Mutating a nanobody against a Rap1a/Tai family immunity protein

Target, a Rap1a/Tai family immunity protein from the Burkholderia cepacia complex: MKRLLVSAMTATVCAQALAADGNELYGWLTSADPMTQMRALGYVQGVLDQDHFSGEAEKFLVAKGAPASPMKHVCRPNGQTGQQIVDIVRRELEQHPEDRTEPGAQIVWSAFVTAFPCRS

Starting nanobody (both chains are numbered sequentially as shown): QVQLVESGGGLVQAGGSLRLSCAASGYTSGINAMGWYRQAPGKERELVAGITKIRGITYYADSVKGRFTISRDNAKNTVYLQMNSLKPEDTAVYYCAAGFSPFSPFSYWGQGTQVTVSS

Co-folded model of the target and the binder:
Amino acid sequence: MKRLLVSAMTATVCAQALAADGNELYGWLTSADPMTQMRALGYVQGVLDQDHFSGEAEKFLVAKGAPASPMKHVCRPNGQTGQQIVDIVRRELEQHPEDRTEPGAQIVWSAFVTAFPCRS
Amino acid sequence: QVQLVESGGGLVQAGGSLRLSCAASGYTSGINAMGWYRQAPGKERELVAGITKIRGITYYADSVKGRFTISRDNAKNTVYLQMNSLKPEDTAVYYCAAGFSPFSPFSYWGQGTQVTVSS
Repeated sequence: MKRLLVSAMTATVCAQALAADGNELYGWLTSADPMTQMRALGYVQGVLDQDHFSGEAEKFLVAKGAPASPMKHVCRPNGQTGQQIVDIVRRELEQHPEDRTEPGAQIVWSAFVTAFPCRS
Repeated sequence: QVQLVESGGGLVQAGGSLRLSCAASGYTSGINAMGWYRQAPGKERELVAGITKIRGITYYADSVKGRFTISRDNAKNTVYLQMNSLKPEDTAVYYCAAGFSPFSPFSYWGQGTQVTVSS
């Protein structure tokens, strides 16, 4: 009985995770409200931070014998402003409206890996 | 939750060509990237090629650049690996892989398809 309840709760939590899509992100990025603009910046920075930590984790796993991922990581130069970061994502969403139904994290990552790929 | 089915493997003479296919089914809406790994007997599994869903960004191992081409058909959730100028060293089991997050290693794997290149 206890094992069935634990399994159901775990599966339910994973299945209910929802990510902002490109339409939501675009709405935040084009809002006149400064708090909504700050939300957009926080979202984008979170994606970029996660890419960095995923790249470091991949290096560790590869050193332990795991196969490398074919996905590139983002290598931003130092000193990018929050406005520049937001502008890159806004431009991506404006130039590729067909992608706005995709998850926001994938759109942000795609924009930055195209602009600032790590050299390997 | 996601099933990957490879096809197109087989026996081919050196210098020949093969085209592998990998069809994804199930919960495919969140797939961020798909790719191919290979494993020869007694060797570690190695990356061959990958392609992203958004913008079609491609990656190739140095050993296959210029000979192999990865492509995708988003309508069919299918990726292809065109393998030209095949060498005996390309002999391996080829595995399709898919990832849902740009931040994680590929999490779903196919059963593999054998490619044998005879000299």

All structures here are computed, and every effect comes from comparing predicted interfaces rather than from measurement.

1. Problem: Binder Gly30, in CDR1, only grazes target Gln106. Does Gly30Ala impair predicted binding? Solution: No; predicted binding is left intact, and the starting sequence remains the working design. Ala30 makes a backbone hydrogen bond to target Gln106, but binder Tyr59 loses several contacts with the target's Pro70–Lys72 loop. The gains and losses may cancel.

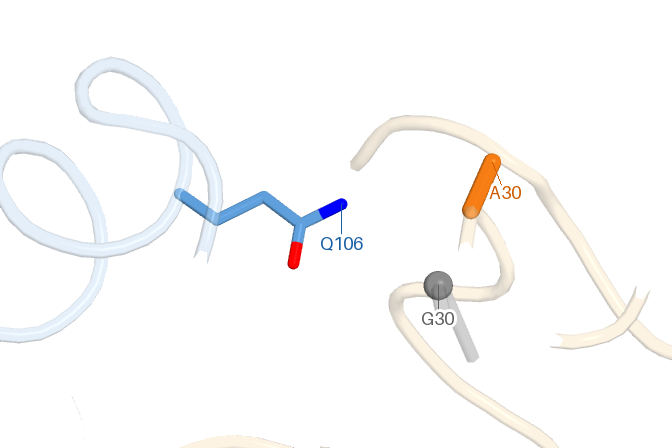
Gly30Ala beside target Gln106, with the old side chain in gray, the new one in orange and target residues in blue. These views use one predicted model apiece and draw its polar contacts as dashes; the text goes by what most predictions agree on, which may be fewer bonds.

2. Problem: Binder Phe103, in CDR3, rests against target Val47, Gln50, Asp51, Ser54 and Trp109, and its backbone hydrogen-bonds to Ser54. Any predicted binding penalty from Phe103Met? Solution: None, and no bonus either, so Phe103 stays. Met103 touches only target Asp51 and Trp109. A long hydrophobic side chain apparently covers enough of this helical patch to stand in for the ring.

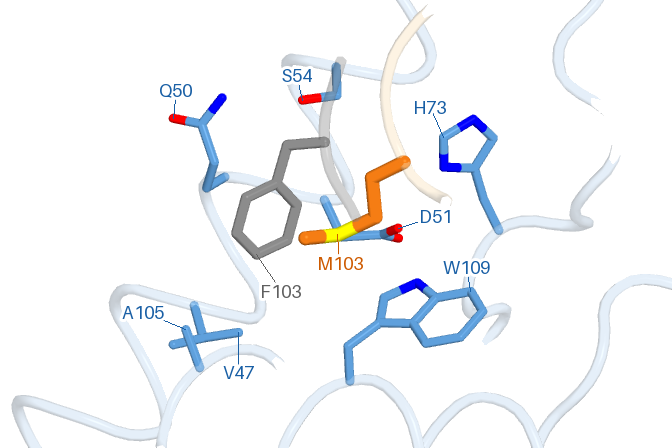
Phe103Met with target Val47, Gln50, Asp51, Ser54 and Trp109.

3. Problem: Binder Ser29 (CDR1) brushes target Glu102, and binder Gly50 (CDR2) brushes target Pro70. Is the Ser29Asn/Gly50Asp variant a predicted improvement over the working design? Solution: No, it is on par and is not kept. Neither new residue holds a lasting contact, while binder Ile57 and Thr58 pick up contacts with target Lys72. Both mutations replace marginal contacts, which may be why little changes.

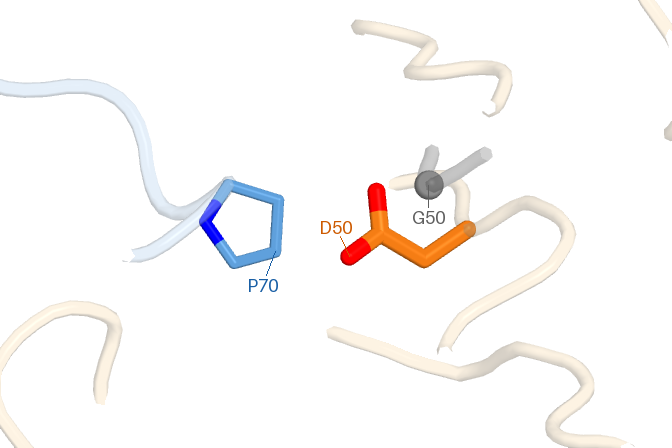
Gly50Asp near target Pro70.

4. Problem: Binder Ile54, in CDR2, nestles among target Glu102, Gln106, Ile107 and Ser110. Does Ile54Arg impair predicted binding? Solution: Yes, severely, and Ile54 stays. The model no longer places the binder with confidence, so no new contacts can be described. A compact hydrophobic side chain probably suits this spot, whereas arginine is longer and its charge is costly to bury, even with acidic residues nearby.

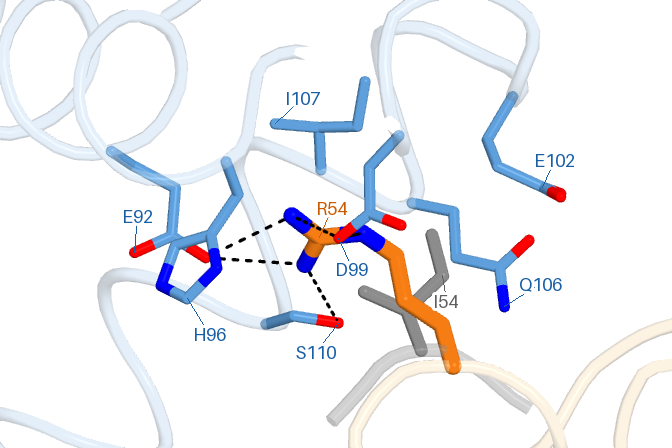
Ile54Arg with target Glu102, Gln106, Ile107, Ser110 and their neighbours.

5. Problem: In CDR2, binder Ile57 lightly touches target Ser110, Val113 and Thr114. Binder Tyr59 lies against target Pro70, Met71 and Lys72, with a hydrogen bond to the Lys72 backbone. Any predicted penalty from Ile57Trp/Tyr59Val? Solution: Yes, a clear penalty, and the pair is dropped. No reliable pose emerges. Tryptophan may crowd the target helix, or valine may be too short to reach the loop; this variant cannot separate the two.

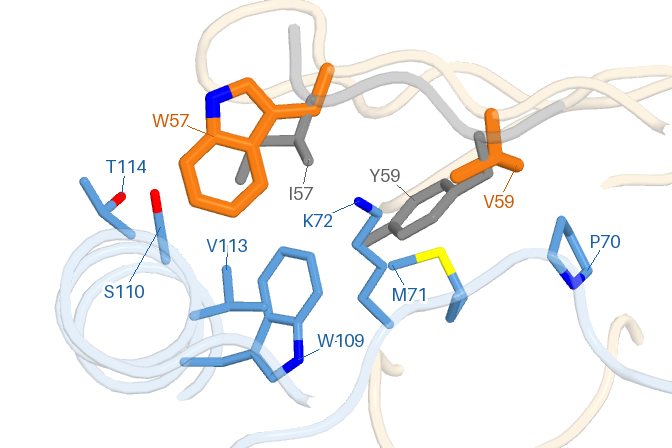
Ile57Trp/Tyr59Val with target Pro70, Met71, Lys72, Ser110, Val113 and Thr114.

6. Problem: Binder Tyr59 offers the target's Pro70–Lys72 loop both a ring and a hydrogen bond. Is Tyr59Trp alone a predicted improvement over the working design? Solution: No, it is level, and Tyr59 stays. Trp59 still covers target Pro70 and Met71 but lets go of Lys72. This suggests that the hydrogen bond is dispensable when a broad aromatic face remains.

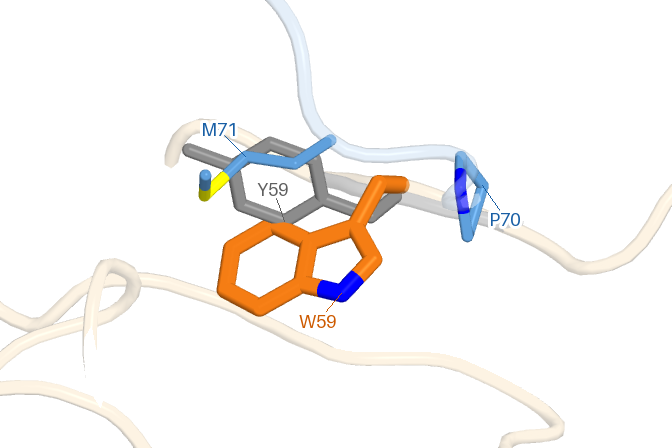
Tyr59Trp with target Pro70 and Met71, the old binder laid onto the new pose.

7. Problem: Binder Ser101, in CDR3, scarcely reaches target Met71. Does Ser101Tyr impair predicted binding? Solution: No; predicted binding is about the same, and the working design is unchanged. Tyr101 presses on target Met71 and Trp109 and hydrogen-bonds to the Lys72 backbone. Binder Tyr59 meanwhile loses its hold on target Met71 and Lys72, so one tyrosine seems simply to take over from the other.

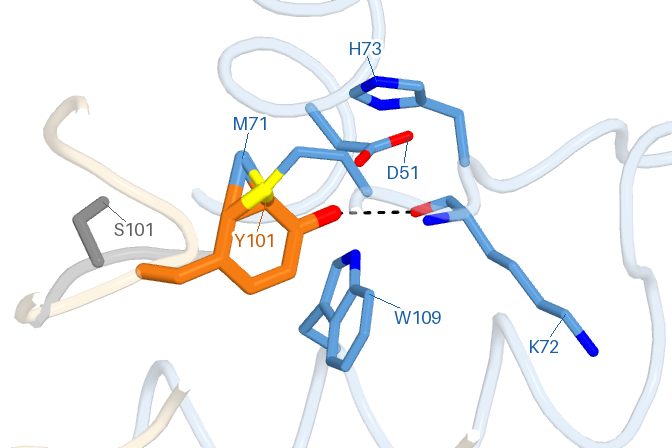
Ser101Tyr with target Met71, Lys72 and Trp109.

8. Problem: In CDR2, binder Gly50 skims target Pro70, binder Lys53 forms a salt bridge with target Glu102, and binder Ile57 skims target Ser110, Val113 and Thr114. Any predicted penalty from Gly50Arg/Lys53Gly/Ile57Leu? Solution: Yes, a large one, and the variant is discarded. Its pose is too uncertain to read. Arginine may be too long for position 50, and glycine removes any side-chain bond to target Glu102 while probably loosening the loop. No single mutation can be blamed.

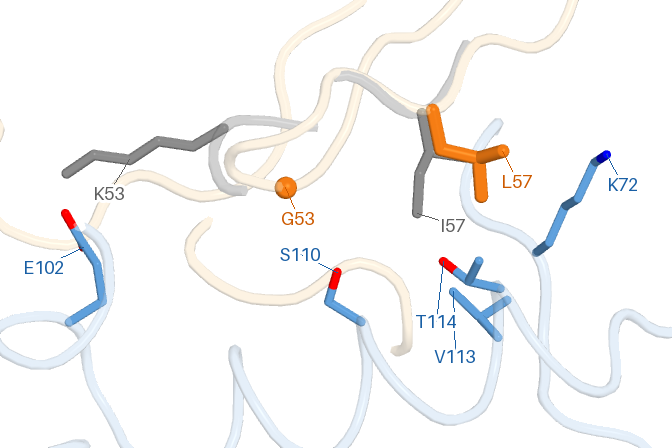
Lys53Gly and Ile57Leu with target Glu102, Ser110, Val113 and Thr114, the variant laid onto the earlier design's pose.

9. Problem: Binder Asn32 (CDR1) leans on target Gln106, and binder Thr52 (CDR2) on target Trp109. Is Asn32Phe/Thr52Ala a predicted improvement over the working design? Solution: Yes, a clear improvement, and it becomes the working design. Phe32 keeps target Gln106 and adds Met71 and Trp109, while Ala52 still meets Trp109. The ring plausibly buries a hydrophobic patch between the target's loop and helix, and the smaller alanine may leave it room. Neither mutation is tested alone, so the credit belongs to the pair.

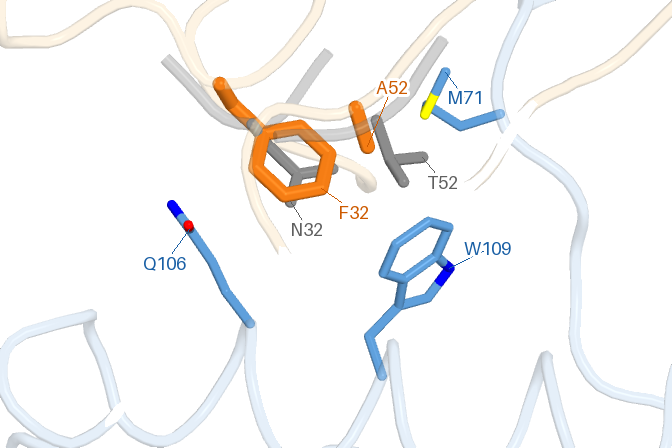
Asn32Phe/Thr52Ala with target Met71, Gln106 and Trp109.

10. Problem: Binder Lys53 pairs with target Glu102. In CDR3, binder Phe106 sits on target Pro70, and binder Ser107 has no consistent contact. Does Lys53Asn/Phe106Arg/Ser107Leu impair predicted binding? Solution: No, it improves predicted binding greatly, and all three mutations join the working design. Asn53 hydrogen-bonds to target Glu102 and Gln106. Leu107 takes over the contact with target Pro70, while Arg106 has no steady partner. Binder Arg55 also gains a salt bridge to target Asp99. A short amide that bonds two neighbours and a fresh hydrophobic cover for the proline may both help, though their shares are unknown.

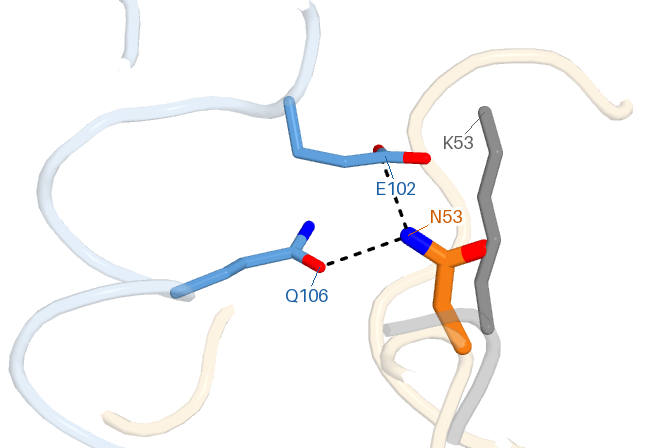
Lys53Asn with target Glu102 and Gln106.

11. Problem: Binder Phe32 spans target Met71, Gln106 and Trp109. Binder Met34 (CDR1) just reaches target Pro70, and binder Leu107 rests on it. Any predicted penalty from Phe32His/Met34Gly/Leu107Arg? Solution: Yes, a heavy one, so the working design stands. The model finds no dependable placement. Two hydrophobic contact residues become polar or charged, and glycine at 34 may weaken the nanobody's core beneath CDR1. Any of these could contribute.

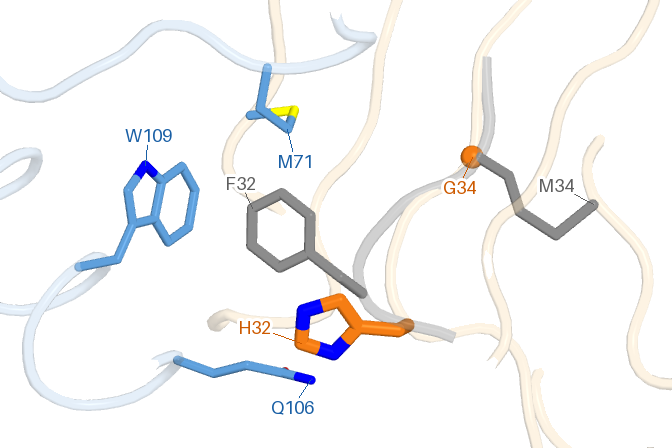
Phe32His and Met34Gly with target Met71, Gln106 and Trp109, the variant laid onto the earlier design's pose.

12. Problem: Binder Ser104, in CDR3, makes no persistent contact with the target. Is Ser104Gly a predicted improvement over the working design? Solution: No, it is on par, and Ser104 stays. Gly104 makes no steady contact either, and the rest of the interface is unchanged. The serine side chain appears to matter little here.

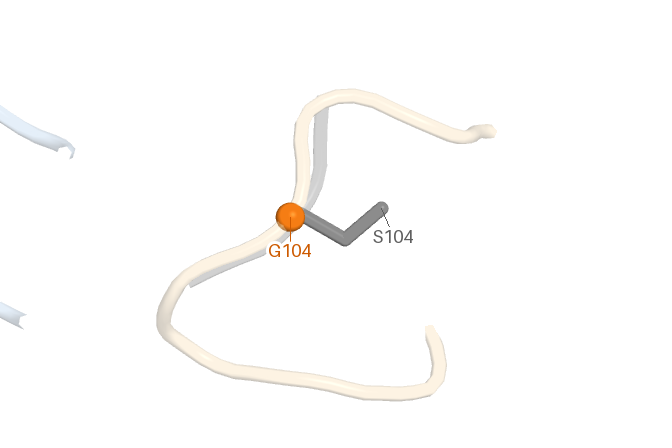
Ser104Gly, with no target residue close enough to be drawn.

13. Problem: Binder Phe32 contacts target Met71, Gln106 and Trp109. Binder Arg55, in CDR2, forms salt bridges with target Glu92 and Asp99 and lies against His96. Does Phe32His/Arg55Lys impair predicted binding? Solution: Yes, predicted binding is badly impaired, and neither mutation is kept. His32 retains target Met71 and Gln106 but loses Trp109. Lys55 keeps the bridge to target Glu92 and touches Ser110, but loses Asp99 and His96. Histidine is smaller and more polar than phenylalanine, and lysine lacks the broad, forked tip that helps arginine join two acids. Either loss, or both, could explain the drop.

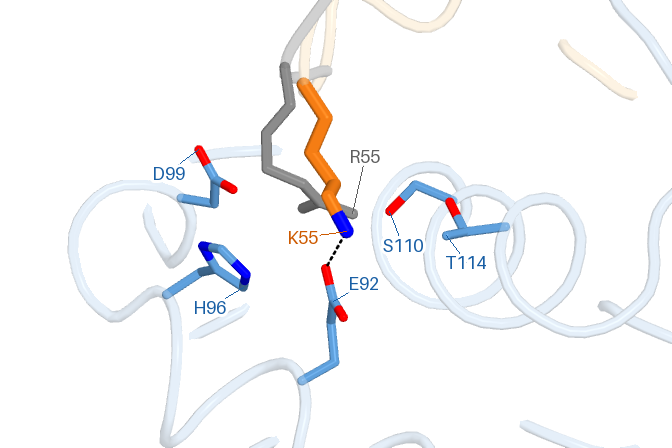
Arg55Lys with target Glu92, His96, Asp99 and Ser110.

14. Problem: Binder Gly99, in CDR3, has no stable contact with the target. Any predicted penalty from Gly99Asn? Solution: None; it is a clear bonus, and Asn99 enters the working design. Asn99 settles against target Pro70. Binder Leu107 also reaches target Pro67, and binder Arg55 adds a hydrogen bond to target Ser110. A modest side chain probably fills a gap beside the proline, and replacing glycine may steady CDR3.

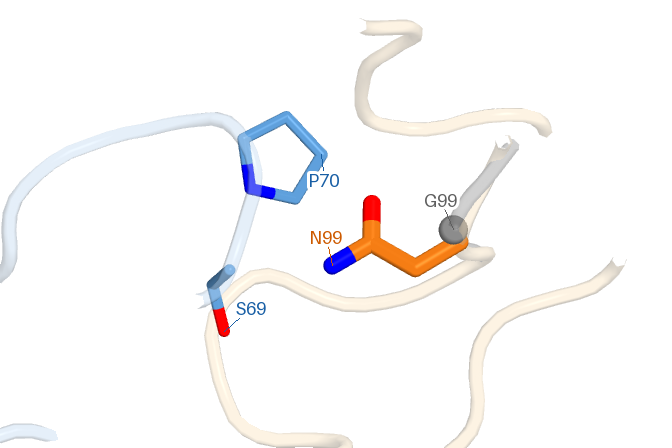
Gly99Asn with target Ser69 and Pro70.

15. Problem: Binder Gly35 (CDR1) sits at the edge of contact with target Pro70, as does binder Ile51 (CDR2) with target Met71. Is Gly35Trp/Ile51Val a predicted improvement over the working design? Solution: No, it is a long step backward and is set aside. The model cannot settle on a pose. Tryptophan may intrude on the space that the target's proline occupies, a likelier cause than the small trim to valine, but the two are not tested separately.

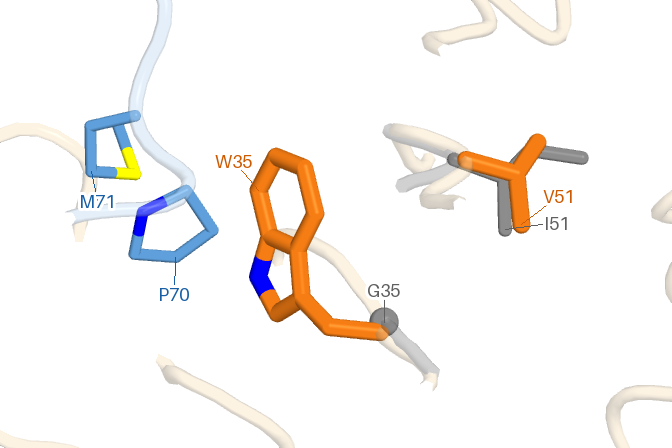
Gly35Trp/Ile51Val with target Pro70 and Met71.

16. Problem: Binder Asn99 touches target Pro70. Binder Phe103 now lies against target Val47, Gln50, Asp51 and Ala105, with its backbone bonded to Ser54. Does Asn99Phe/Phe103Thr impair predicted binding? Solution: Yes, sharply, and the working design is retained. Phe99 touches target Pro70 and Met71, but Thr103 holds no steady contact. Threonine seems too short and polar for a patch that methionine could still reach, although the bulk of Phe99 may also disturb CDR3.

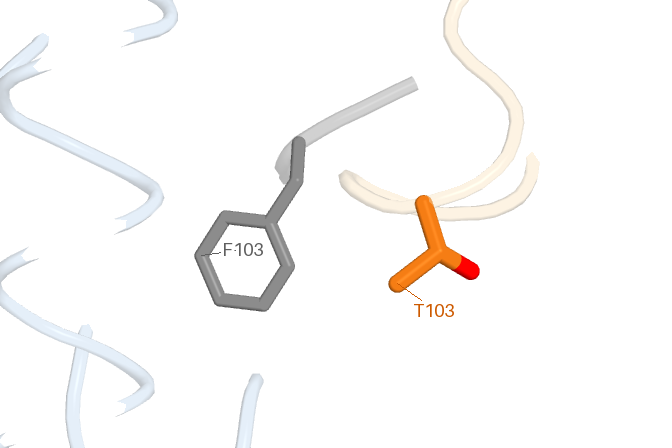
Phe103Thr, with the old binder laid onto the new pose and no target residue close enough to be drawn.

The best design overall carries Asn32Phe/Thr52Ala/Lys53Asn/Gly99Asn/Phe106Arg/Ser107Leu. Its modelled interface is confident, and it is predicted to bind far better than the starting nanobody.

Final sequence: QVQLVESGGGLVQAGGSLRLSCAASGYTSGIFAMGWYRQAPGKERELVAGIANIRGITYYADSVKGRFTISRDNAKNTVYLQMNSLKPEDTAVYYCAANFSPFSPRLYWGQGTQVTVSS

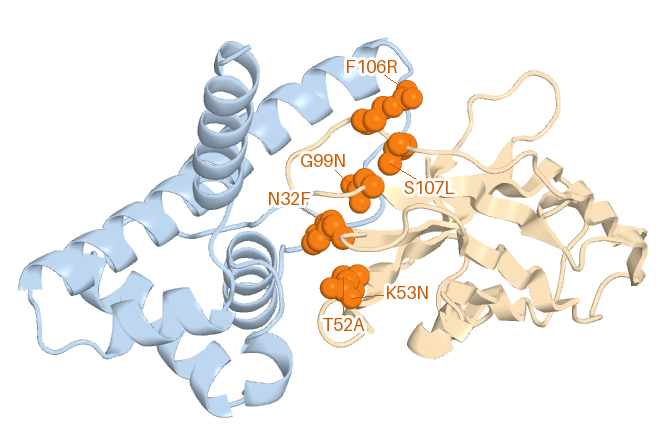
The whole final complex, with the target in pale blue, the binder in pale orange and the side chains that differ from the start as orange spheres.

Against this target, the predictions favor hydrophobic cover for three areas. Target Met71 and Trp109 take a phenylalanine at binder position 32, paired with a small alanine at 52. The target loop from Pro67 to Lys72 takes leucine at binder 107, a modest asparagine at 99 and an aromatic ring at 59, supported by framework Tyr37 and Leu47. The target helix bearing Val47 and Asp51 takes a large hydrophobic residue at binder 103, either phenylalanine or, as tested early on, methionine.

In CDR2, the predictions favor a compact isoleucine at binder 54 against target Ile107, with polar partners on either side: asparagine at 53 for target Glu102 and Gln106, and arginine at 55 for target Glu92 and Asp99.

The clearest thing to avoid is arginine at binder 54. The predictions also disfavor variants with histidine at 32, lysine at 55, arginine at 107, short side chains at 59 or 103, glycine at 34 or 53, or bulky residues at 35, 50 or 57, though each of these appears only alongside other mutations. Extra contacts offer little predicted gain when they merely displace existing ones.